# Nanobody design review: response regulator receiver protein

The target was a response regulator receiver protein from Hirschia.

Target sequence: MVIDNAQKSRARNPSILVVDDHANISKLVEAYIIKAGLSHIRIQHADCLEIACLKIESDTPDLILLDNLLPPHFDFRQSIKELDGAFSGPIILFSSEIPINIGEEDADQRLAAIISKDDISSKNFIETIQQQISI

Starting nanobody, numbered sequentially along the chain: QVQLVESGGGLVQAGGSLRLSCTASGYSISSDLLAWYRQAPGKERELVAAISNSGRTYYADSVKGRFTISRDNTKNTVSLQMDSLKPEDTAVYYCNAEHDNEENGRYEDFWGQGTQVTVSS

Computed backbone of the complex, before any changes:
Amino acid sequence: MVIDNAQKSRARNPSILVVDDHANISKLVEAYIIKAGLSHIRIQHADCLEIACLKIESDTPDLILLDNLLPPHFDFRQSIKELDGAFSGPIILFSSEIPINIGEEDADQRLAAIISKDDISSKNFIETIQQQISI
Amino acid sequence: QVQLVESGGGLVQAGGSLRLSCTASGYSISSDLLAWYRQAPGKERELVAAISNSGRTYYADSVKGRFTISRDNTKNTVSLQMDSLKPEDTAVYYCNAEHDNEENGRYEDFWGQGTQVTVSS
């Protein structure tokens, strides 16, 4: 069916919004997604929460990868408070260092998963993403 | 080939106005999130204003009330009207577009080369 194929190829492919003040992180995520054979997943980047909120409004992502340190915030919990008004989908904490006391606050329950940036090349990174984005 | 070209920068006295323009070629901006960033010497690039494909806008607190972002999809242009300019607005201003390439399903980030704005006291 031409309509079915065209809708699948032009229908909204799943998307990930990477919220990180370092632009190279989203490029690395995209590279590993492509290497895993998942190039249909669209990757967006926001270097601050304000841009993230505009992009969420424009094209709601299926998943957010949120950095822990996102100036002016020094802790992901503050960033989650700002995102909760705009986004209800899964959020993965994607950080170089994972807070020691994670799991002890209400904001921590908002996270769908936690992944260290050191694990970006691992099978666990790809599997965790696939679990959140019903492929 | 995709290209974003800024114009309208220059030297202006404090309290003056400038209008920056960014024209895209090689593709249509109609579905893009468009933004202006600026970078002063020795500082990190910062977001100044953004406008979504639906026309919603964002402004940094430092420029709110003085700057106006607008888009004209028929001219393939995004503009930044800058009024009541201050010396601290001196920077290189960059046009940015995030484009959803429907043919390959990827988002693409396009940047202009920048235009200098200098505000003298």
């Amino acid at each position: 069916m031409v309509i079915d194929n065209a809708q699948k190829s032009r229908a909204r492919n799943p998307s990930i919004l990477v919220v990180d003040d370092h632009a190279n992180i989203s490029k690395l995520v995209e590279a590993y997604i492509i290497k895993a054979g998942l190039s249909h997943i669209r990757i967006q980047h926001a270097d601050c929460l304000e841009i993230a909120c505009l992009k969420i409004e424009s094209d709601t992502p299926d998943l957010i990868l949120l950095d822990n340190l996102l100036p002016p915030h020094f802790d992901f919990r503050q960033s989650i408070k700002e995102l909760d008004g705009a986004f209800s989908g899964p959020i993965i904490l994607f950080s170089s260092e994972i807070p020691i006391n994670i799991g002890e606050e209400d904001a921590d329950q908002r996270l769908a998963a936690i992944i260290s940036k050191d694990d970006i090349s691992s099978k666990n990174f790809i599997e965790t993403i696939q679990q959140q984005i019903s492929i | 080939q995709v290209q974003l070209v800024e114009s309208g920068g220059g030297l202006v006295q404090a309290g003056g106005s400038l209008r920056l323009s960014c024209t895209a070629s090689g593709y249509s901006i109609s579905s893009d999130l468009l933004a202006w960033y600026r970078q002063a010497p020795g500082k990190e690039r910062e977001l100044v204003a953004a406008i979504s494909n639906s026309g919603r806008t964002y402004y940094a607190d430092s420029v709110k009330g003085r700057f106006t972002i607008s888009r004209d999809n028929t001219k393939n242009t995004v503009s930044l009207q800058m009024d009541s300019l201050k010396p601290e607005d001196t920077a290189v201003y960059y046009c940015n577009a995030e484009h959803d390439n429907e043919e390959n399903g990827r988002y693409e980030d396009f940047w202009g080369q920048g235009t200098q704005v200098t505000v003298s006291s």

All structures and binding effects here are model predictions, and experiments might show otherwise.

## 1. L33E and R106K

Computed binding went down sharply with L33E in CDR1 and R106K in CDR3. In the starting design, the first incumbent, L33 rested against target L54 and K55, while R106 grazed target E30 and S39. The variant could not be placed reliably. Putting a carboxylate against a leucine may have been costly, but the edits were not tested separately.

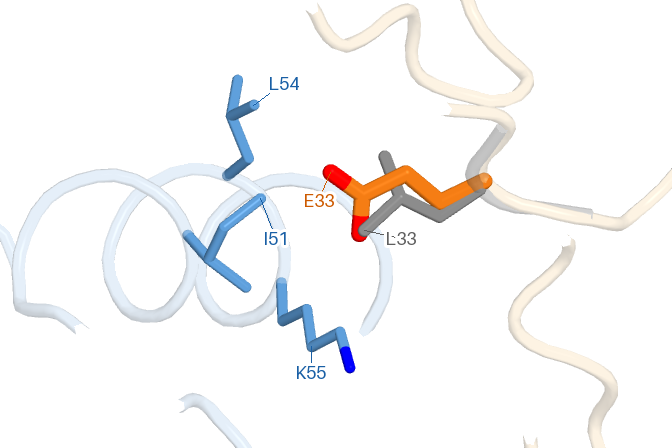
L33E laid onto the incumbent's pose near target I51, L54 and K55, with the old side chain gray, the new one orange and target residues blue. Each close-up shows one of several predicted models, with close polar atoms joined by dashes; the text goes by what most predictions agree on, which may be fewer bonds.

## 2. S31N

The CDR1 edit S31N was predicted to be neutral. Neither serine nor asparagine kept a steady contact with the target, which probably explains the indifference. The incumbent stayed.

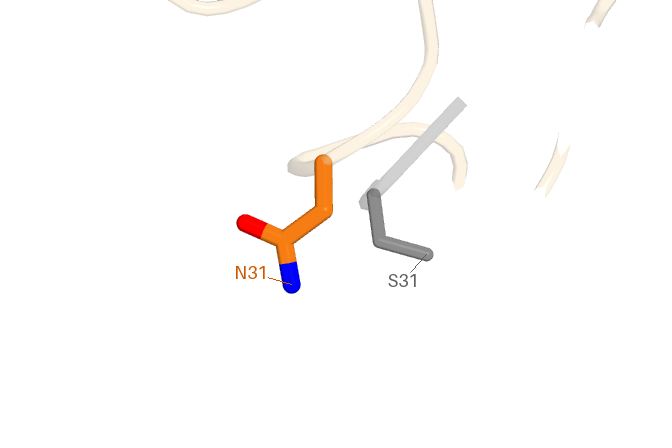
S31N, with no target residue near enough to draw.

## 3. R106I

R106I was predicted to be deleterious. The arginine had only brushed target E30 and S39, and the isoleucine variant had no dependable pose. Losing a positive charge near E30 could have mattered, although such light contacts explain little.

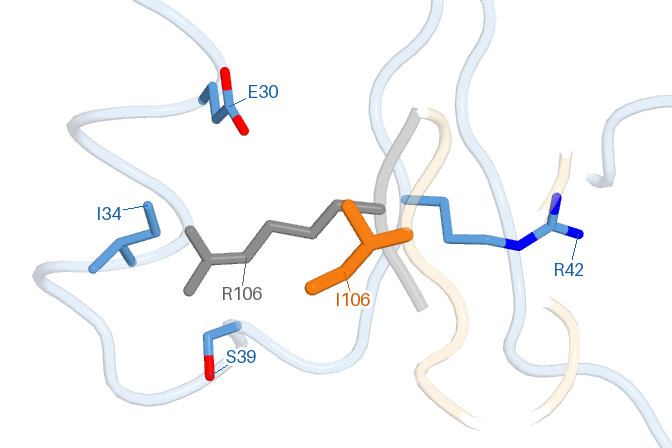
R106I beside target E30, I34, S39 and R42.

## 4. Y58N and R106Y

Pairing Y58N in CDR2 with R106Y was predicted to be severely damaging. Binder Y58 had lain against E50 on a target helix, and a short asparagine would offer less packing surface there. R106Y also removed the charge near target E30. The variant's placement was uncertain, and either edit could have been responsible.

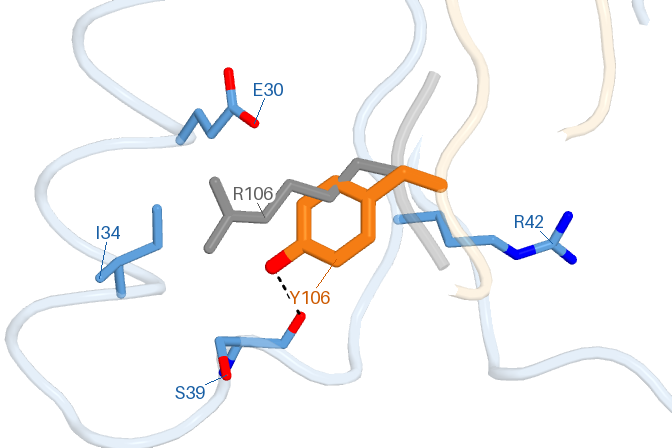
R106Y near target E30, I34, S39 and R42.

## 5. Y107A

With Y107A in CDR3, computed binding went down. The tyrosine had hydrogen-bonded to target R42 and D59 and packed against R42 and Q44 on a target strand. No reliable pose emerged for alanine, which lacks both ring and hydroxyl, so the cost could have come from either loss.

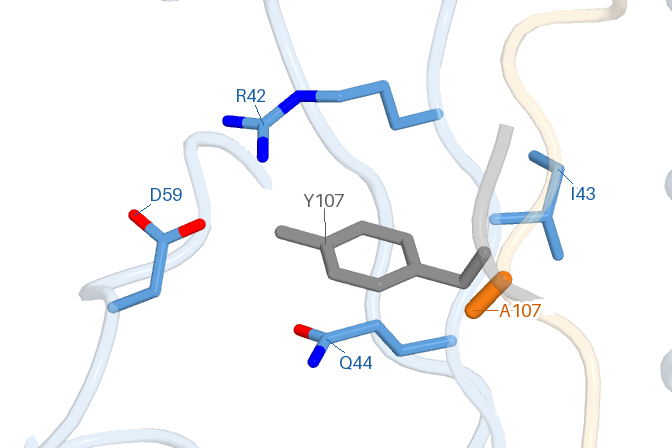
Y107A laid onto the incumbent's pose, with target R42, I43, Q44 and D59.

## 6. Y58M

Y58M was predicted to be tolerated, with no real change, and was not carried forward. Methionine lay against target E50 as tyrosine had. This suggested that the contact needed a side chain with enough reach and surface, aromatic or not.

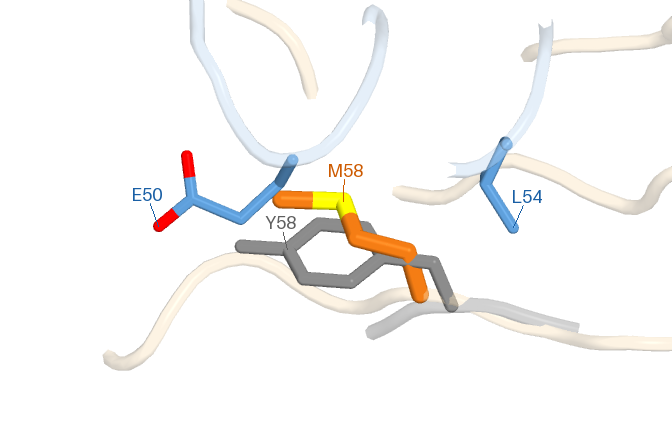
Y58M next to target E50 and L54.

## 7. R106N and Y107F

Together, R106N and Y107F were predicted to be damaging. Phenylalanine kept the ring but lacked the hydroxyl for bonding to target R42 and D59, while asparagine removed the charge near target E30. The variant had no trustworthy pose, and the loss could not be assigned to either edit.

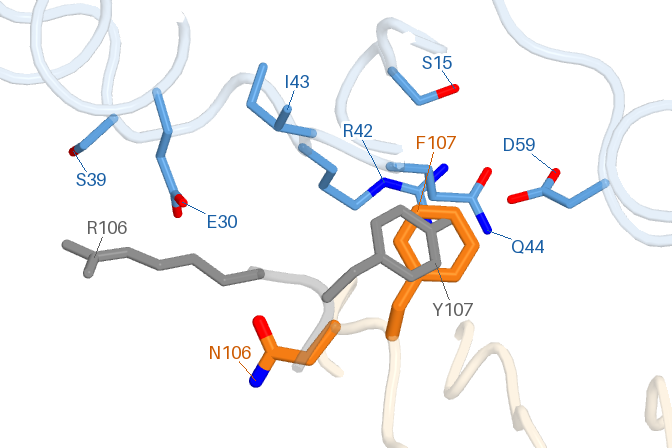
Y107F and R106N among target residues including E30, S39, R42, Q44 and D59.

## 8. Y107H

Computed binding went down with Y107H. Histidine's ring is smaller and more polar than tyrosine's, and may have matched neither its packing against target R42 and Q44 nor its reach toward D59. The predicted complex was too uncertain to check this.

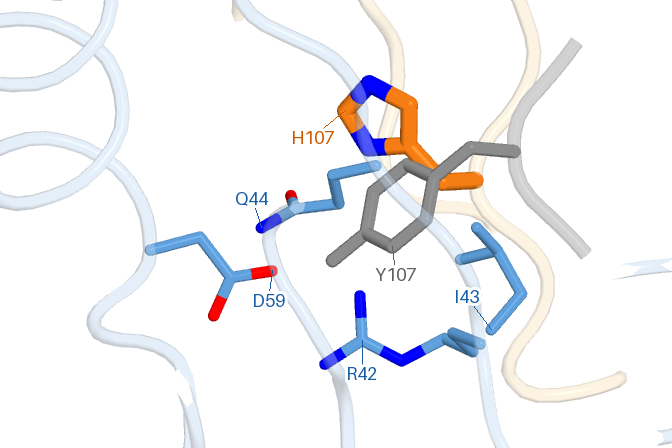
Y107H with target R42, I43, Q44 and D59.

## 9. R56L and Y107Q

R56L in CDR2, combined with Y107Q, was predicted to be strongly deleterious. Binder R56 had packed against target E57 and formed a salt bridge with it, which leucine cannot make. Glutamine removed the ring that had lain on the target strand. Both losses plausibly contributed, and no clear binding arrangement remained.

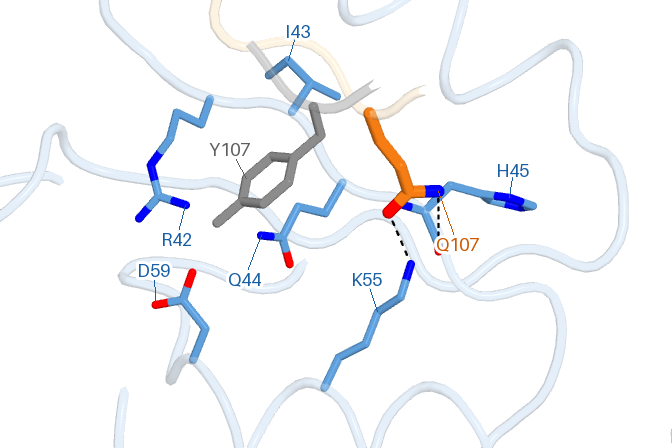
Y107Q near target R42, I43, Q44, H45, K55 and D59.

## 10. N53D and Y107F

N53D in CDR2 with Y107F was predicted to be advantageous, and this variant became the incumbent. Binder N53 had hydrogen-bonded to target S58, which D53 only skimmed. F107 gave up the tyrosine's hydrogen bonds but packed against target I43 as well as R42 and Q44. Elsewhere, binder framework residue Y37 gained packing and a hydrogen bond with target D47.

The hydroxyl at 107 thus appeared dispensable in this setting. The gain may have reflected better overall seating, but neither edit was isolated.

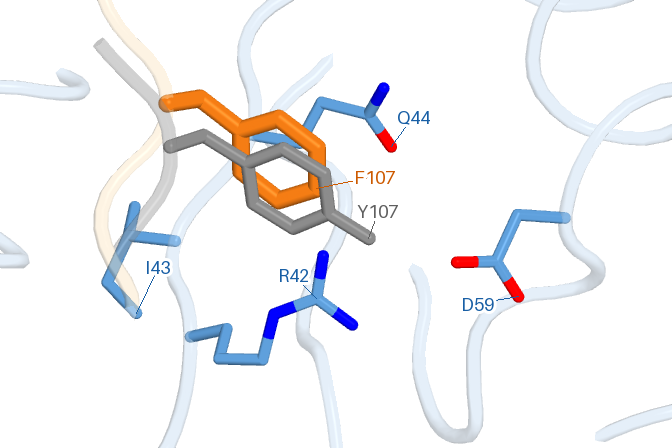
Y107F beside target R42, I43, Q44 and D59.

## 11. A50F and D100W

Computed binding went down steeply with A50F in CDR2 and D100W in CDR3. Binder A50 had lightly touched target I51 and L54, while D100 had formed a salt bridge with target R42 despite lying near the like-charged D59. The variant could not be positioned with confidence. Crowding by either large ring, or loss of the salt bridge, might account for the drop.

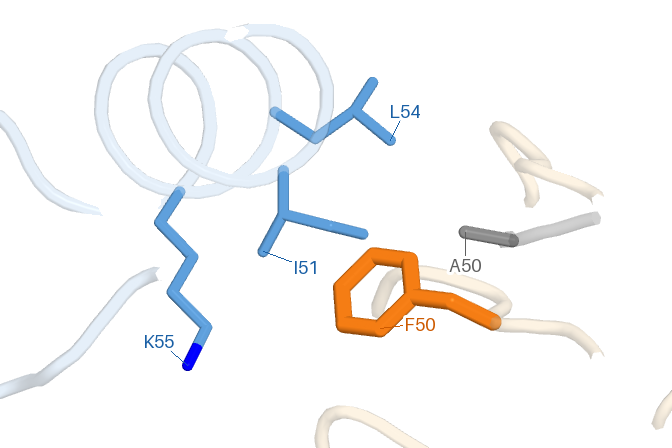
A50F facing target I51, L54 and K55.

## 12. R56K and F107S

The combination of R56K and F107S was predicted to be highly damaging. Lysine kept the charge that had paired with target E57, though with a shorter reach and different geometry. Serine could hardly replace a phenyl ring against target R42, I43 and Q44. That would fit the earlier losses without a ring at 107, but no reliable pose emerged and R56K may have shared the blame.

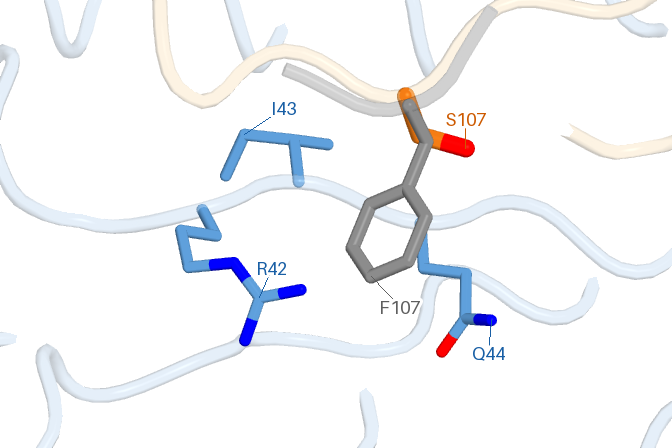
F107S laid onto the incumbent's pose, with target R42, I43 and Q44.

## 13. E108Y

E108Y in CDR3 sent computed binding far down. The glutamate had no persistent target contact in the incumbent, and the variant's placement was unresolved, so the contacts did not explain the result. An effect on loop shape or overall charge was possible.

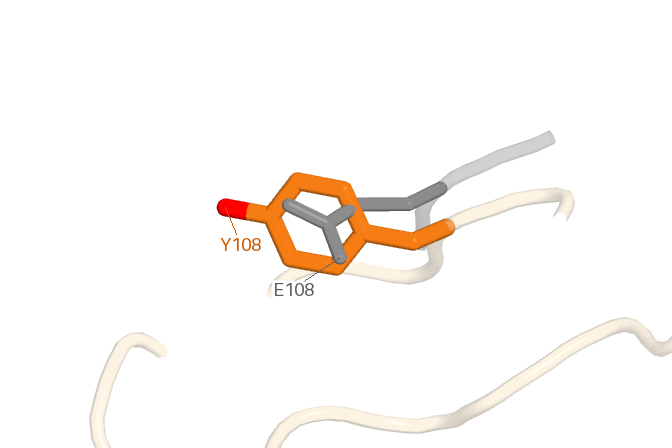
E108Y, with no target residue within drawing distance.

## 14. E98N

The CDR3 edit E98N was predicted to be strongly beneficial and was carried into the incumbent. E98 had packed against target Q44 and K55, with a hydrogen bond to the former and a salt bridge to the latter. N98 instead hydrogen-bonded to the backbone of target H45 and to K55, against which it still packed.

The pose shifted as well. Binder D100 exchanged its salt bridge with target R42 for packing and a hydrogen bond with Q44, and binder L47 reached target C48. Binder L33 and F107 lost their packing against target K55 and R42, respectively. A short amide, able to donate as well as accept hydrogen bonds, may have suited the strand's backbone better than the longer carboxylate and allowed the nanobody to reseat.

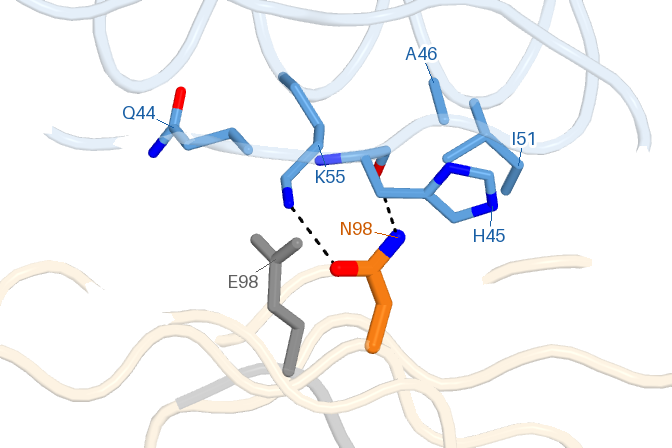
E98N among target Q44, H45, A46, I51 and K55.

## 15. S31N and S54R

Computed binding went up with S31N and the CDR2 edit S54R, and both entered the incumbent. Position 31 still made no steady contact. S54 had made none either, but the longer R54 lay against target S58 and hydrogen-bonded to its backbone. Binder D53 also gained a hydrogen bond to S58, while binder L47 lost target C48.

These contacts and the earlier neutral result for S31N pointed to S54R as the likelier cause, although it was never tested alone.

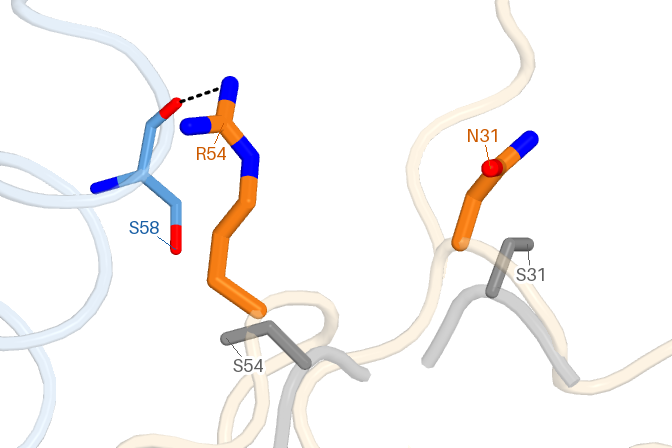
S54R and S31N, with target S58.

## 16. D53P

D53P was predicted to be severely deleterious. The aspartate's hydrogen bond to target S58 gave way to a glancing contact, and binder R54 lost its hold on that serine. Farther away, binder N98 traded the backbone of target H45 for Q44, and binder D100 returned to target R42, close to the like-charged D59. Proline may have distorted CDR2 in addition to removing a polar contact.

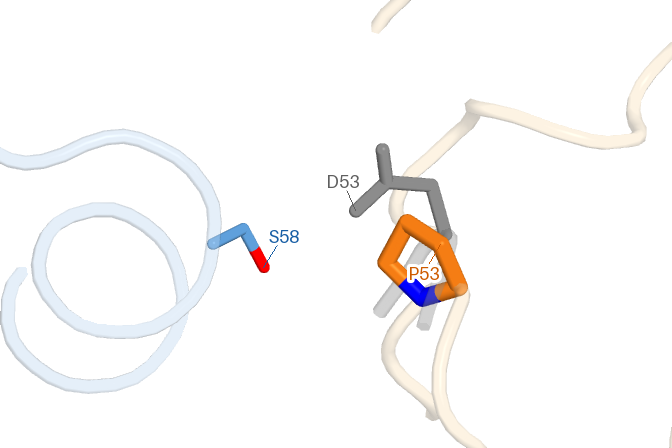
D53P next to target S58.

## 17. D53S

With D53S, computed binding went down by a wide margin. Serine scarcely reached target S58. Binder N98 lost its bond to the backbone of target H45, and binder D100 left target Q44 for R42, again near D59. Binder L33 regained packing against target K55.

Since serine lacks proline's backbone constraint, the shared loss suggested that aspartate's bond to S58 helped hold the wider interface in register.

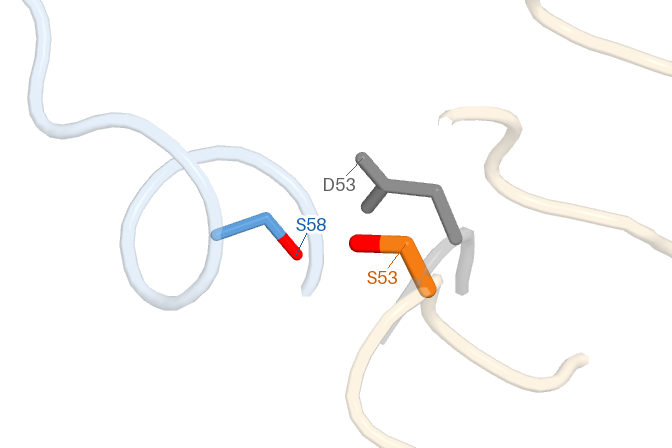
D53S next to target S58.

## The final design and what the target wants

The best design was variant 15, carrying S31N, N53D, S54R, E98N and Y107F. Its computed binding was far above that of the starting nanobody.

Final sequence: QVQLVESGGGLVQAGGSLRLSCTASGYSISNDLLAWYRQAPGKERELVAAISDRGRTYYADSVKGRFTISRDNTKNTVSLQMDSLKPEDTAVYYCNANHDNEENGRFEDFWGQGTQVTVSS

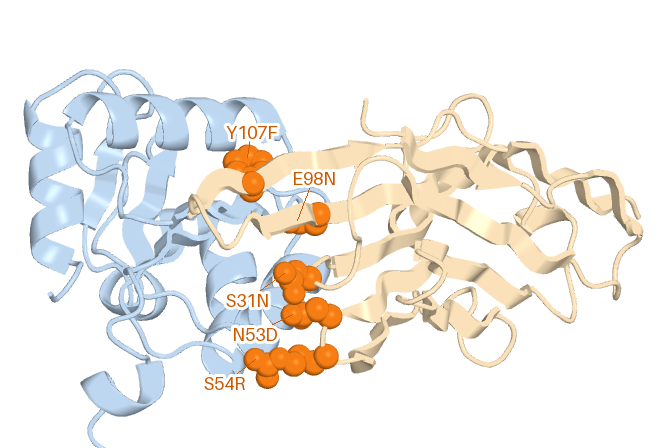
The whole final complex, with the target pale blue, the binder pale orange and side chains that differ from the start as orange spheres.

The final interface was predicted with confidence. Along the target's strand, the predictions favored a short amide at binder position 98, bonded to the H45 backbone and to nearby K55. Binder D100 hydrogen-bonded to target Q44 and formed a salt bridge with K55, while binder G105 paired backbone to backbone with target I43.

Further along CDR3, they favored arginine at 106, a phenyl ring at 107 and an acid at 108. In the final complex, R106 packed against target E30 and I34, formed a salt bridge with E30 and bonded to the backbones of S39 and I41. F107 sat among target S26, K27, E30, I43 and H45. E108 formed a salt bridge with target K27, a contact not seen when that position was edited.

Against the target helix spanning E50 to S58, the predictions favored aspartate at 53 and probably arginine at 54, both bonded to S58, with binder R56 retained opposite E57. Binder L33 and L47 supplied nonpolar cover for target I51, with L33 also reaching L54, and binder Y37 bonded to target D47 in the adjacent loop. Either tyrosine or methionine served at binder position 58.

Single edits argued against proline or serine at 53, isoleucine at 106, alanine or histidine at 107, and tyrosine at 108. An acid at 33, large rings at 50 and 100, asparagine at 58 and replacements for R56 lowered computed binding in paired edits and were never tried alone, so those warnings are less certain.